# A nanobody against a Chloroflexota sortilin N-terminal domain-containing protein

Target sequence, possibly one domain of the protein: MNVVVVDPRNPKNVFAAGIAGVFRSNDAGLNWESKSNGLENAAIVALAQNPTKPDTLFASTENGKIFRSDDGAQSWQFVSAGETK

Starting nanobody (VHH), numbered sequentially rather than by an antibody scheme: DVQLVESGGGLVQPGGSLRLSCAASGRTFSTYAMGWFRQAPGKAREFVVAITSGGRTLDAVSLEGRFTISRDNAKNTVYLQINSLRPEDTAVYYCASQGKGRSPFLEGEEAYDYWGQGTLVTVSS

Predicted complex (target, then binder):
Amino acid sequence: MNVVVVDPRNPKNVFAAGIAGVFRSNDAGLNWESKSNGLENAAIVALAQNPTKPDTLFASTENGKIFRSDDGAQSWQFVSAGETK
Amino acid sequence: DVQLVESGGGLVQPGGSLRLSCAASGRTFSTYAMGWFRQAPGKAREFVVAITSGGRTLDAVSLEGRFTISRDNAKNTVYLQINSLRPEDTAVYYCASQGKGRSPFLEGEEAYDYWGQGTLVTVSS
């Protein structure tokens, strides 16, 4: 399963996530760079970008863990685990 | 340069099994995703299965879990185990390796820079 998030303020800035972690493109999906530093080796099932702070993102893993980035996915910090809603 | 060489294809009976191998040379592939595709006569090449650098796998839903990918990073080799073979599995099977900067969408051919020559699997009817 893959998730795609397009930055509404810069459509060339695209994030994707799935079984290989989080990736970022700065050319509208033509080329991608791995952006999984700080994430565990688990499938990413959800990805969200703050629309007014595009460098802030949240990712959730298949194991129910939530990670946050404040630097455009360059690094991720664990936020919570095992929680629904 | 970089080469991928498939082997292990052949003629098998329906219900049988095969293990295909893909030996990589020219660089170490342990940090890249690898995949298997196949092309049946007269059809477009289609995704079969992929494995990430971290060892997670993705398989085509239509193949009902009959295809299993694995990797042996020490031997720079990727394997495809094919079980419960059916006549419609007759195809040339291709090994593929991801390149730098490639798409994370491992089901697409565009995720892969390097391709083998293919090995033929024939399932008798």

The site combines target strand residues Val4, Ala16 and Phe23 with surrounding loops. Initially, the binder's CDR2 lies against target Ile19, Ala20, Asn41 to Ala43 and Glu62, while CDR3 covers the strand residues and reaches Asn2, Ile19 and Trp32. All structures and binding outcomes here are computed, not measured in a laboratory.

Every mutation is in the binder. Each mutant is built from, and compared with, the working design, meaning the best so far.

## CDR2 and the surface around target Ile19

In the model, does p.Arg56Leu/p.Leu58Glu tighten or loosen the complex?

Result: It tightens the modelled complex, and this mutant becomes the working design. Arg56 lay against target Ala42 and Ala43 and formed a salt bridge with Glu62; Leu56 instead rests on Ile19, Asn41 and Ala42. Glu58 keeps leucine's contact with target Ile19. In CDR3, Pro104 gains a backbone hydrogen bond to target Asn2, while Gly101 loses its bond to Trp32. Leucine plausibly suits this largely nonpolar patch, but neither mutation can be credited alone.

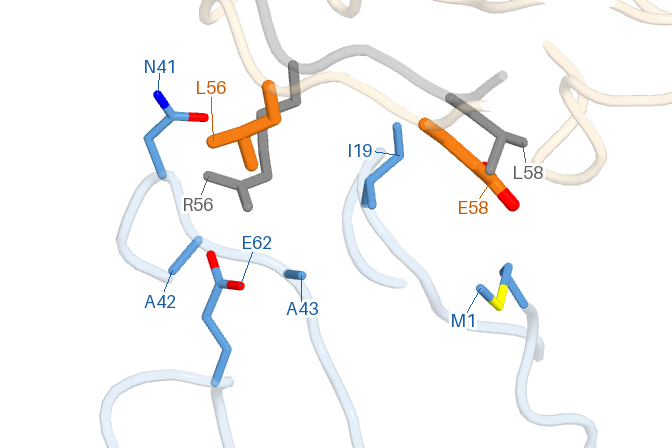
The p.Arg56Leu/p.Leu58Glu site with target Met1, Ile19, Asn41, Ala42, Ala43 and Glu62, showing old side chains in gray, new ones in orange and target residues in blue. Each close-up shows one of several predicted models, with close polar atoms joined by dashes; the description keeps to bonds found in a majority of the models.

How does p.Gly54Tyr stack up against the working design on predicted binding?

Result: Behind it. Gly54 hydrogen-bonds through its backbone to target Asn41. Tyrosine only leans on that residue, and binder Leu56 loses its own Asn41 contact. Glycine probably allows a close approach that a ring obstructs.

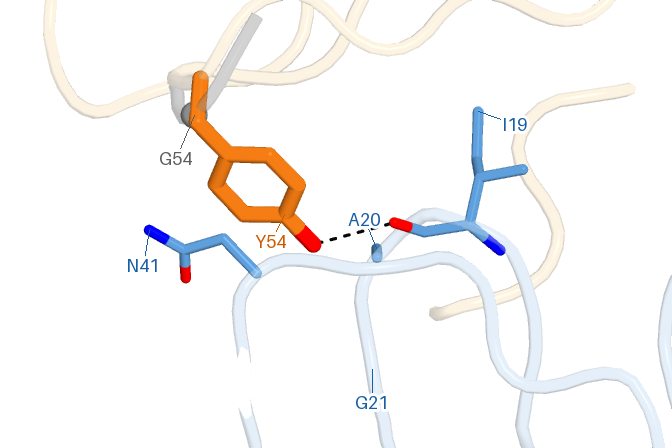
The p.Gly54Tyr site with target Ile19, Ala20, Gly21 and Asn41.

In which direction is p.Thr52Tyr/p.Gly54Tyr predicted to shift affinity?

Result: Sharply downward, with no reliable placement of the binder. Thr52 normally sits against target Ile19 and Ala20. Since Tyr54 alone does less harm, the added ring at 52 seems to compound the problem, perhaps through crowding.

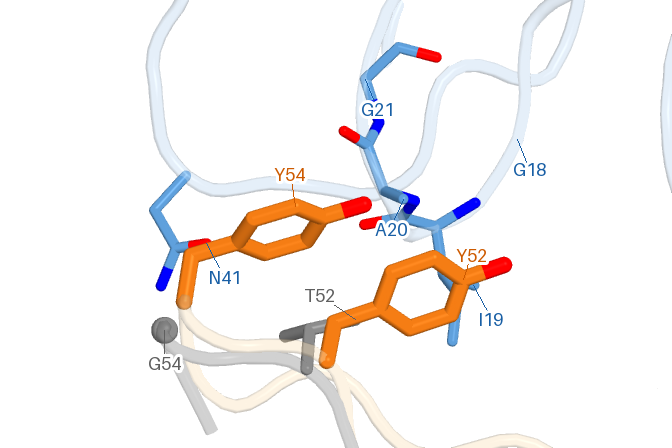
The p.Thr52Tyr/p.Gly54Tyr mutant laid onto the earlier pose, with target Ile19, Ala20 and Asn41.

Does p.Gly54Arg/p.Leu56Phe make the computed complex tighter or looser?

Result: Much looser, and the binder's position becomes uncertain. Both side chains grow where Gly54 bonded to target Asn41 and Leu56 fitted against Ile19, Asn41 and Ala42. Excess bulk is a likely cause, though either mutation could be responsible.

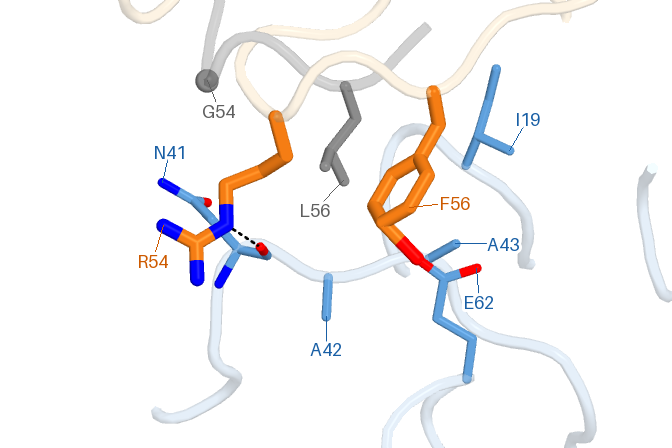
The p.Gly54Arg/p.Leu56Phe site with target Ile19, Asn41, Ala42, Ala43 and Glu62.

Where does p.Thr52Trp/p.Glu107Ile stand against the working design on predicted binding?

Result: Far behind, without a dependable docking arrangement. Tryptophan may be too large for threonine's place against target Ile19 and Ala20. Glu107, in CDR3, only grazed target Met1, but its replacement may also contribute.

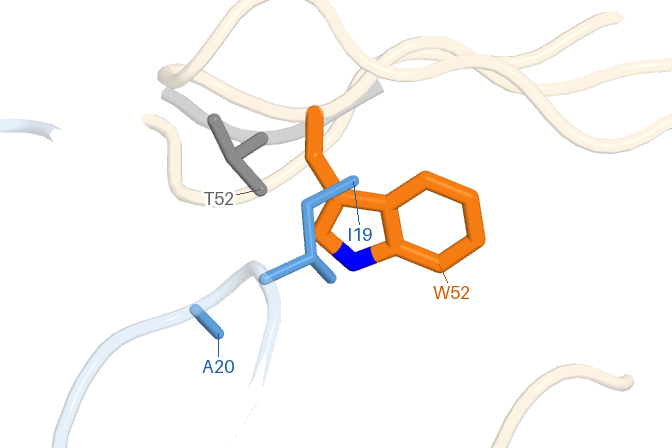
The p.Thr52Trp site with target Ile19 and Ala20.

## CDR3 and the surface around target Trp32

Which way is p.Gly101Lys expected to move affinity?

Result: Upward; predicted affinity rises, and Lys101 joins the working design. Gly101 had no consistent target contact by this stage, and lysine just brushes target Leu30 and Asn31. Such light contact does not readily explain the gain.

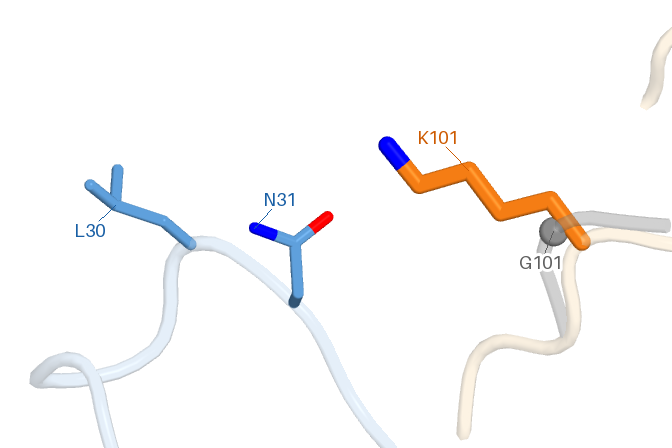
The p.Gly101Lys site with target Leu30 and Asn31.

In the model, does p.Pro104Glu tighten or loosen the complex?

Result: It greatly loosens the modelled complex, leaving no convincing pose. Pro104 nestles against target Ala16, Phe23 and Trp32 while its backbone bonds to Asn2. Glutamate brings charge to this hydrophobic surface and removes a ring that probably holds the loop in shape.

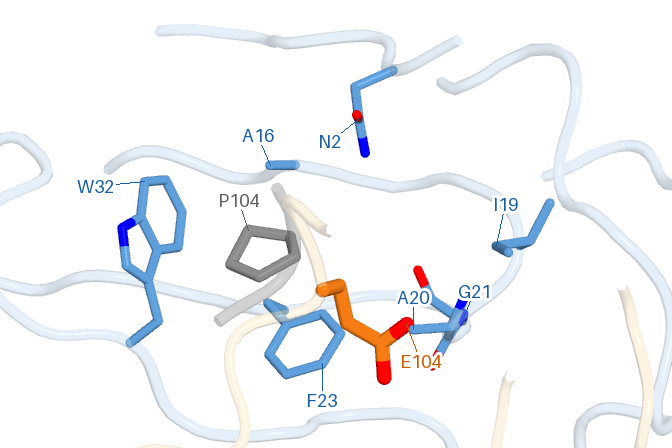
The p.Pro104Glu mutant laid onto the earlier pose, with target Asn2, Ala16, Phe23 and Trp32.

How does p.Arg102Leu/p.Glu110Gly compare with the working design on predicted binding?

Result: It comes out ahead, and both mutations are carried forward. Arg102 only skimmed target Phe23 and Trp32, whereas Leu102 settles against Phe23, a natural pairing of aliphatic and aromatic groups. Position 110 has no lasting target contact either way. The contacts point toward leucine, but an indirect effect of Gly110 remains possible.

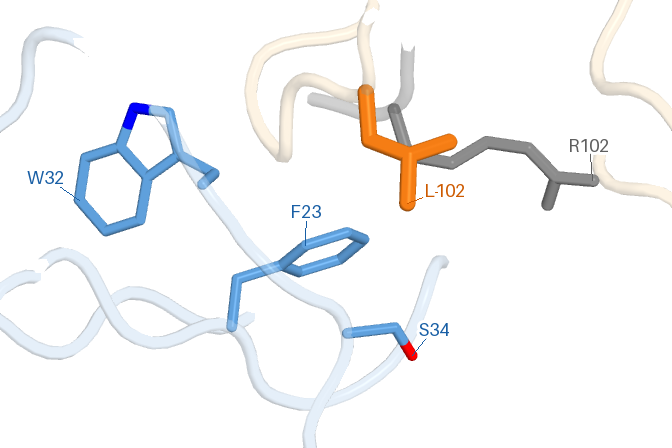
The p.Arg102Leu site with target Phe23, Trp32 and Ser34.

## Across both binding loops

In which direction is p.Leu56Arg/p.Leu102Arg predicted to shift affinity?

Result: Steeply downward. Arg56 regains the salt bridge to target Glu62 and keeps Ala42, but loses Ile19 and Asn41. Arg102 returns to skimming target Phe23 and Trp32. The salt bridge apparently cannot compensate for the packing lost across both positions.

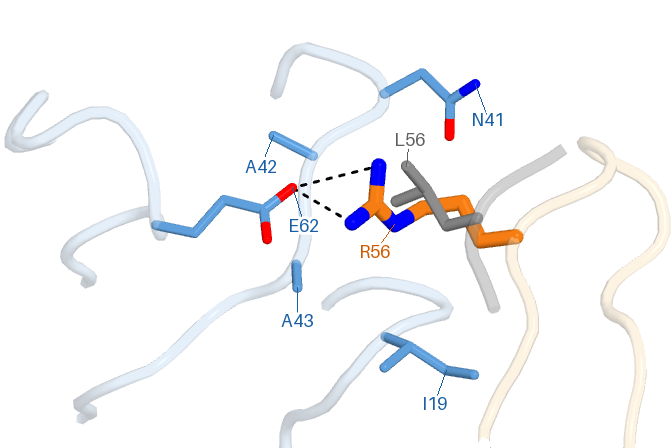
The p.Leu56Arg site with target Ile19, Asn41, Ala42, Ala43 and Glu62.

Does p.Gly54Asp/p.Pro104Ser tighten or loosen the computed complex?

Result: It loosens it severely, and the model cannot place the binder with confidence. Aspartate adds a charged side chain where glycine approached target Asn41, while small, polar serine is unlikely to cover Ala16, Phe23 and Trp32 as proline did. Their separate effects are unknown.

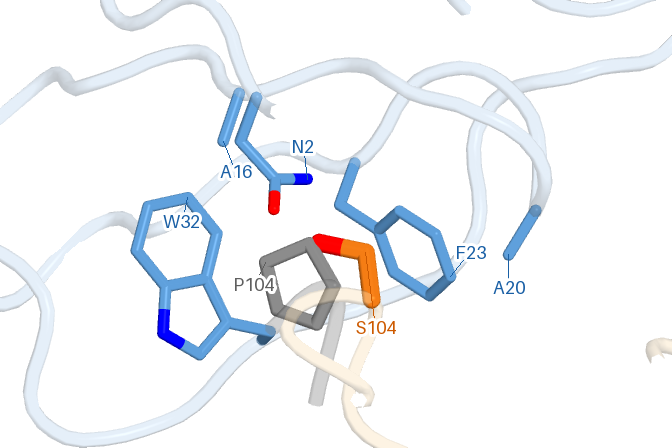
The p.Pro104Ser site laid onto the earlier pose, with target Asn2, Ala16, Phe23 and Trp32.

How does p.Leu106Arg stack up against the working design on predicted binding?

Result: Far behind it, with no trustworthy pose. Leu106 in CDR3 rests on target Ile19, which CDR2 residues 52, 56 and 58 also contact. A long, charged side chain probably disrupts this shared hydrophobic cluster.

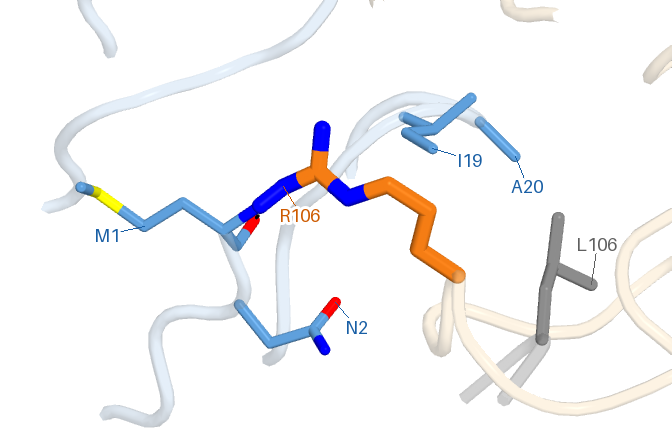
The p.Leu106Arg site with target Met1, Asn2, Ile19 and Ala20.

Which way is p.Leu56Arg/p.Lys101Gly expected to move affinity?

Result: Downward; predicted affinity falls a long way. Arg56 contacts target Asn41, Ala42 and Ala43 and pairs with Glu62, but leaves Ile19. Gly101 gives up the light touch on target Leu30 and Asn31. Because lysine helped on its own, arginine cannot be assigned all the blame.

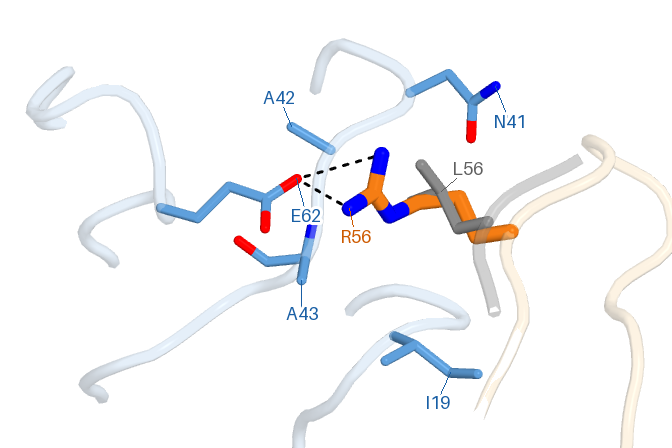
The p.Leu56Arg site with target Ile19, Asn41, Ala42, Ala43 and Glu62.

In the model, does p.Leu56Arg/p.Ser103Phe tighten or loosen the complex?

Result: The modelled complex is much looser. Arg56 keeps target Asn41 and Ala42 but loses Ile19, this time without a salt bridge. Position 103 swaps a faint contact with target Phe23 for one with Trp32.

Other contacts shift too. Binder Glu58 loses a hydrogen bond that the working design makes to the target's Met1 backbone, Pro104 loses its bond to Asn2, and Phe105 leaves Trp32. New contacts, from binder Leu102 to target Glu33 and a hydrogen bond from binder Glu107 to target Asn2, evidently do not compensate.

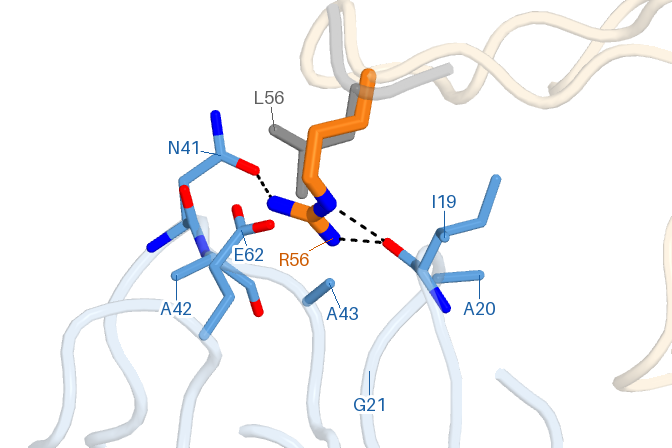
The p.Leu56Arg site with target Ile19, Asn41, Ala42, Ala43 and Glu62.

## The patch around target Val4 and Ala16

Where does p.Phe105Trp stand against the working design on predicted binding?

Result: Behind it. Phe105 contacts target Asn2, Val4, Ala16 and Trp32. Tryptophan keeps Asn2 and Trp32 but misses both strand residues, although binder Leu102 picks up target Ser34. The larger ring probably cannot seat as deeply.

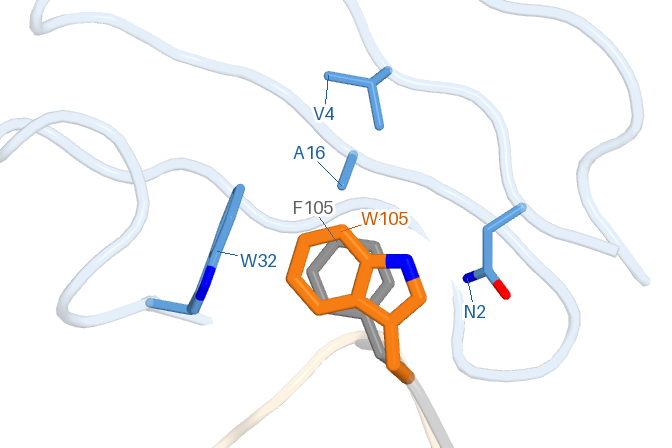
The p.Phe105Trp site with target Asn2, Val4, Ala16 and Trp32.

In which direction is p.Leu102Ala/p.Phe105Leu predicted to shift affinity?

Result: Strongly downward. Ala102 still meets target Phe23 and adds Glu33, but Leu105 loses Val4, Ala16 and Trp32 and scarcely reaches Asn2. This suggests that hydrophobicity without phenylalanine's shape is insufficient at 105, though the smaller side chain at 102 may also matter.

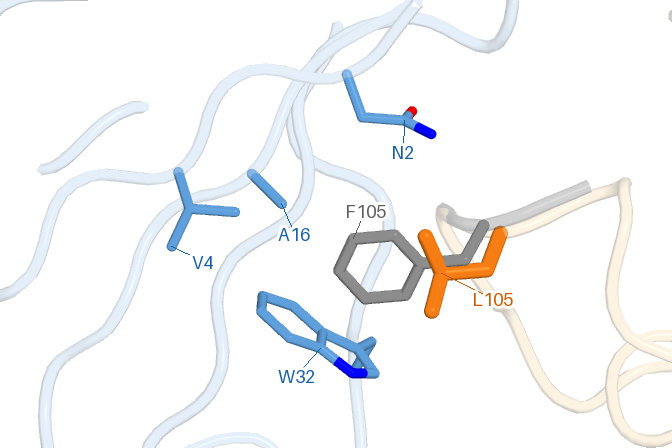
The p.Phe105Leu site with target Asn2, Val4, Ala16 and Trp32.

Does p.Thr52Glu/p.Pro104Leu make the computed complex tighter or looser?

Result: Far looser, with no settled binding position. Glutamate brings charge to where threonine met target Ile19 and Ala20. Leucine remains nonpolar but lacks the compact, rigid ring that lay against target Ala16, Phe23 and Trp32. Either change could account for the loss.

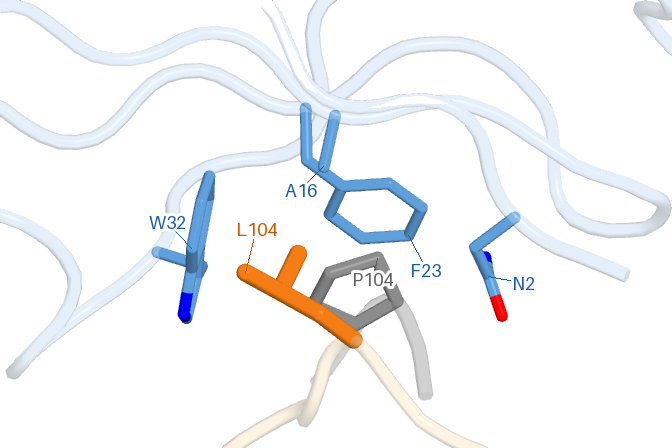
The p.Pro104Leu site laid onto the earlier pose, with target Asn2, Ala16, Phe23 and Trp32.

## What this target wants from a binder

The best design overall carries p.Arg56Leu/p.Leu58Glu/p.Gly101Lys/p.Arg102Leu/p.Glu110Gly. Its interface is modelled with confidence, and it is predicted to bind far better than the starting nanobody.

Final sequence: DVQLVESGGGLVQPGGSLRLSCAASGRTFSTYAMGWFRQAPGKAREFVVAITSGGLTEDAVSLEGRFTISRDNAKNTVYLQINSLRPEDTAVYYCASQGKKLSPFLEGEGAYDYWGQGTLVTVSS

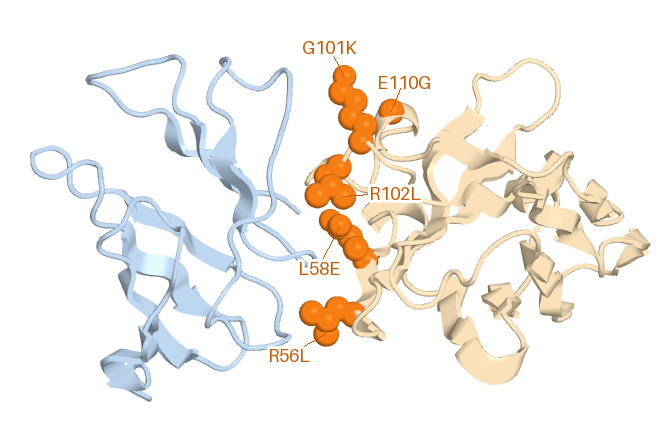
The whole final complex, with the target in pale blue, the binder in pale orange and side chains that differ from the start as orange spheres.

The predictions favor close, mostly nonpolar packing on two neighboring surfaces. Around target Ile19, they favor compact Thr52, aliphatic Leu56 and Leu106, and Glu58, which also hydrogen-bonds to the target's Met1 backbone. Glycine at 54 keeps the backbone bond to target Asn41.

Against the target's strands and Trp32, they favor rigid Pro104, Phe105 reaching Val4 and Ala16, and Leu102 on Phe23. Lys101 helps at the edge for unclear reasons. Support for the choices at 52, 56, 58 and 102 comes from combined mutations, and Gly110 has no demonstrated role of its own.

The predictions argue against bulk at 52 and 54, charge at 104 or 106, and a larger ring or an aliphatic substitute at 105. They also discourage giving up target Ile19 for a salt bridge to Glu62: every mutant that restores Arg56, always alongside another mutation, is predicted to bind far worse.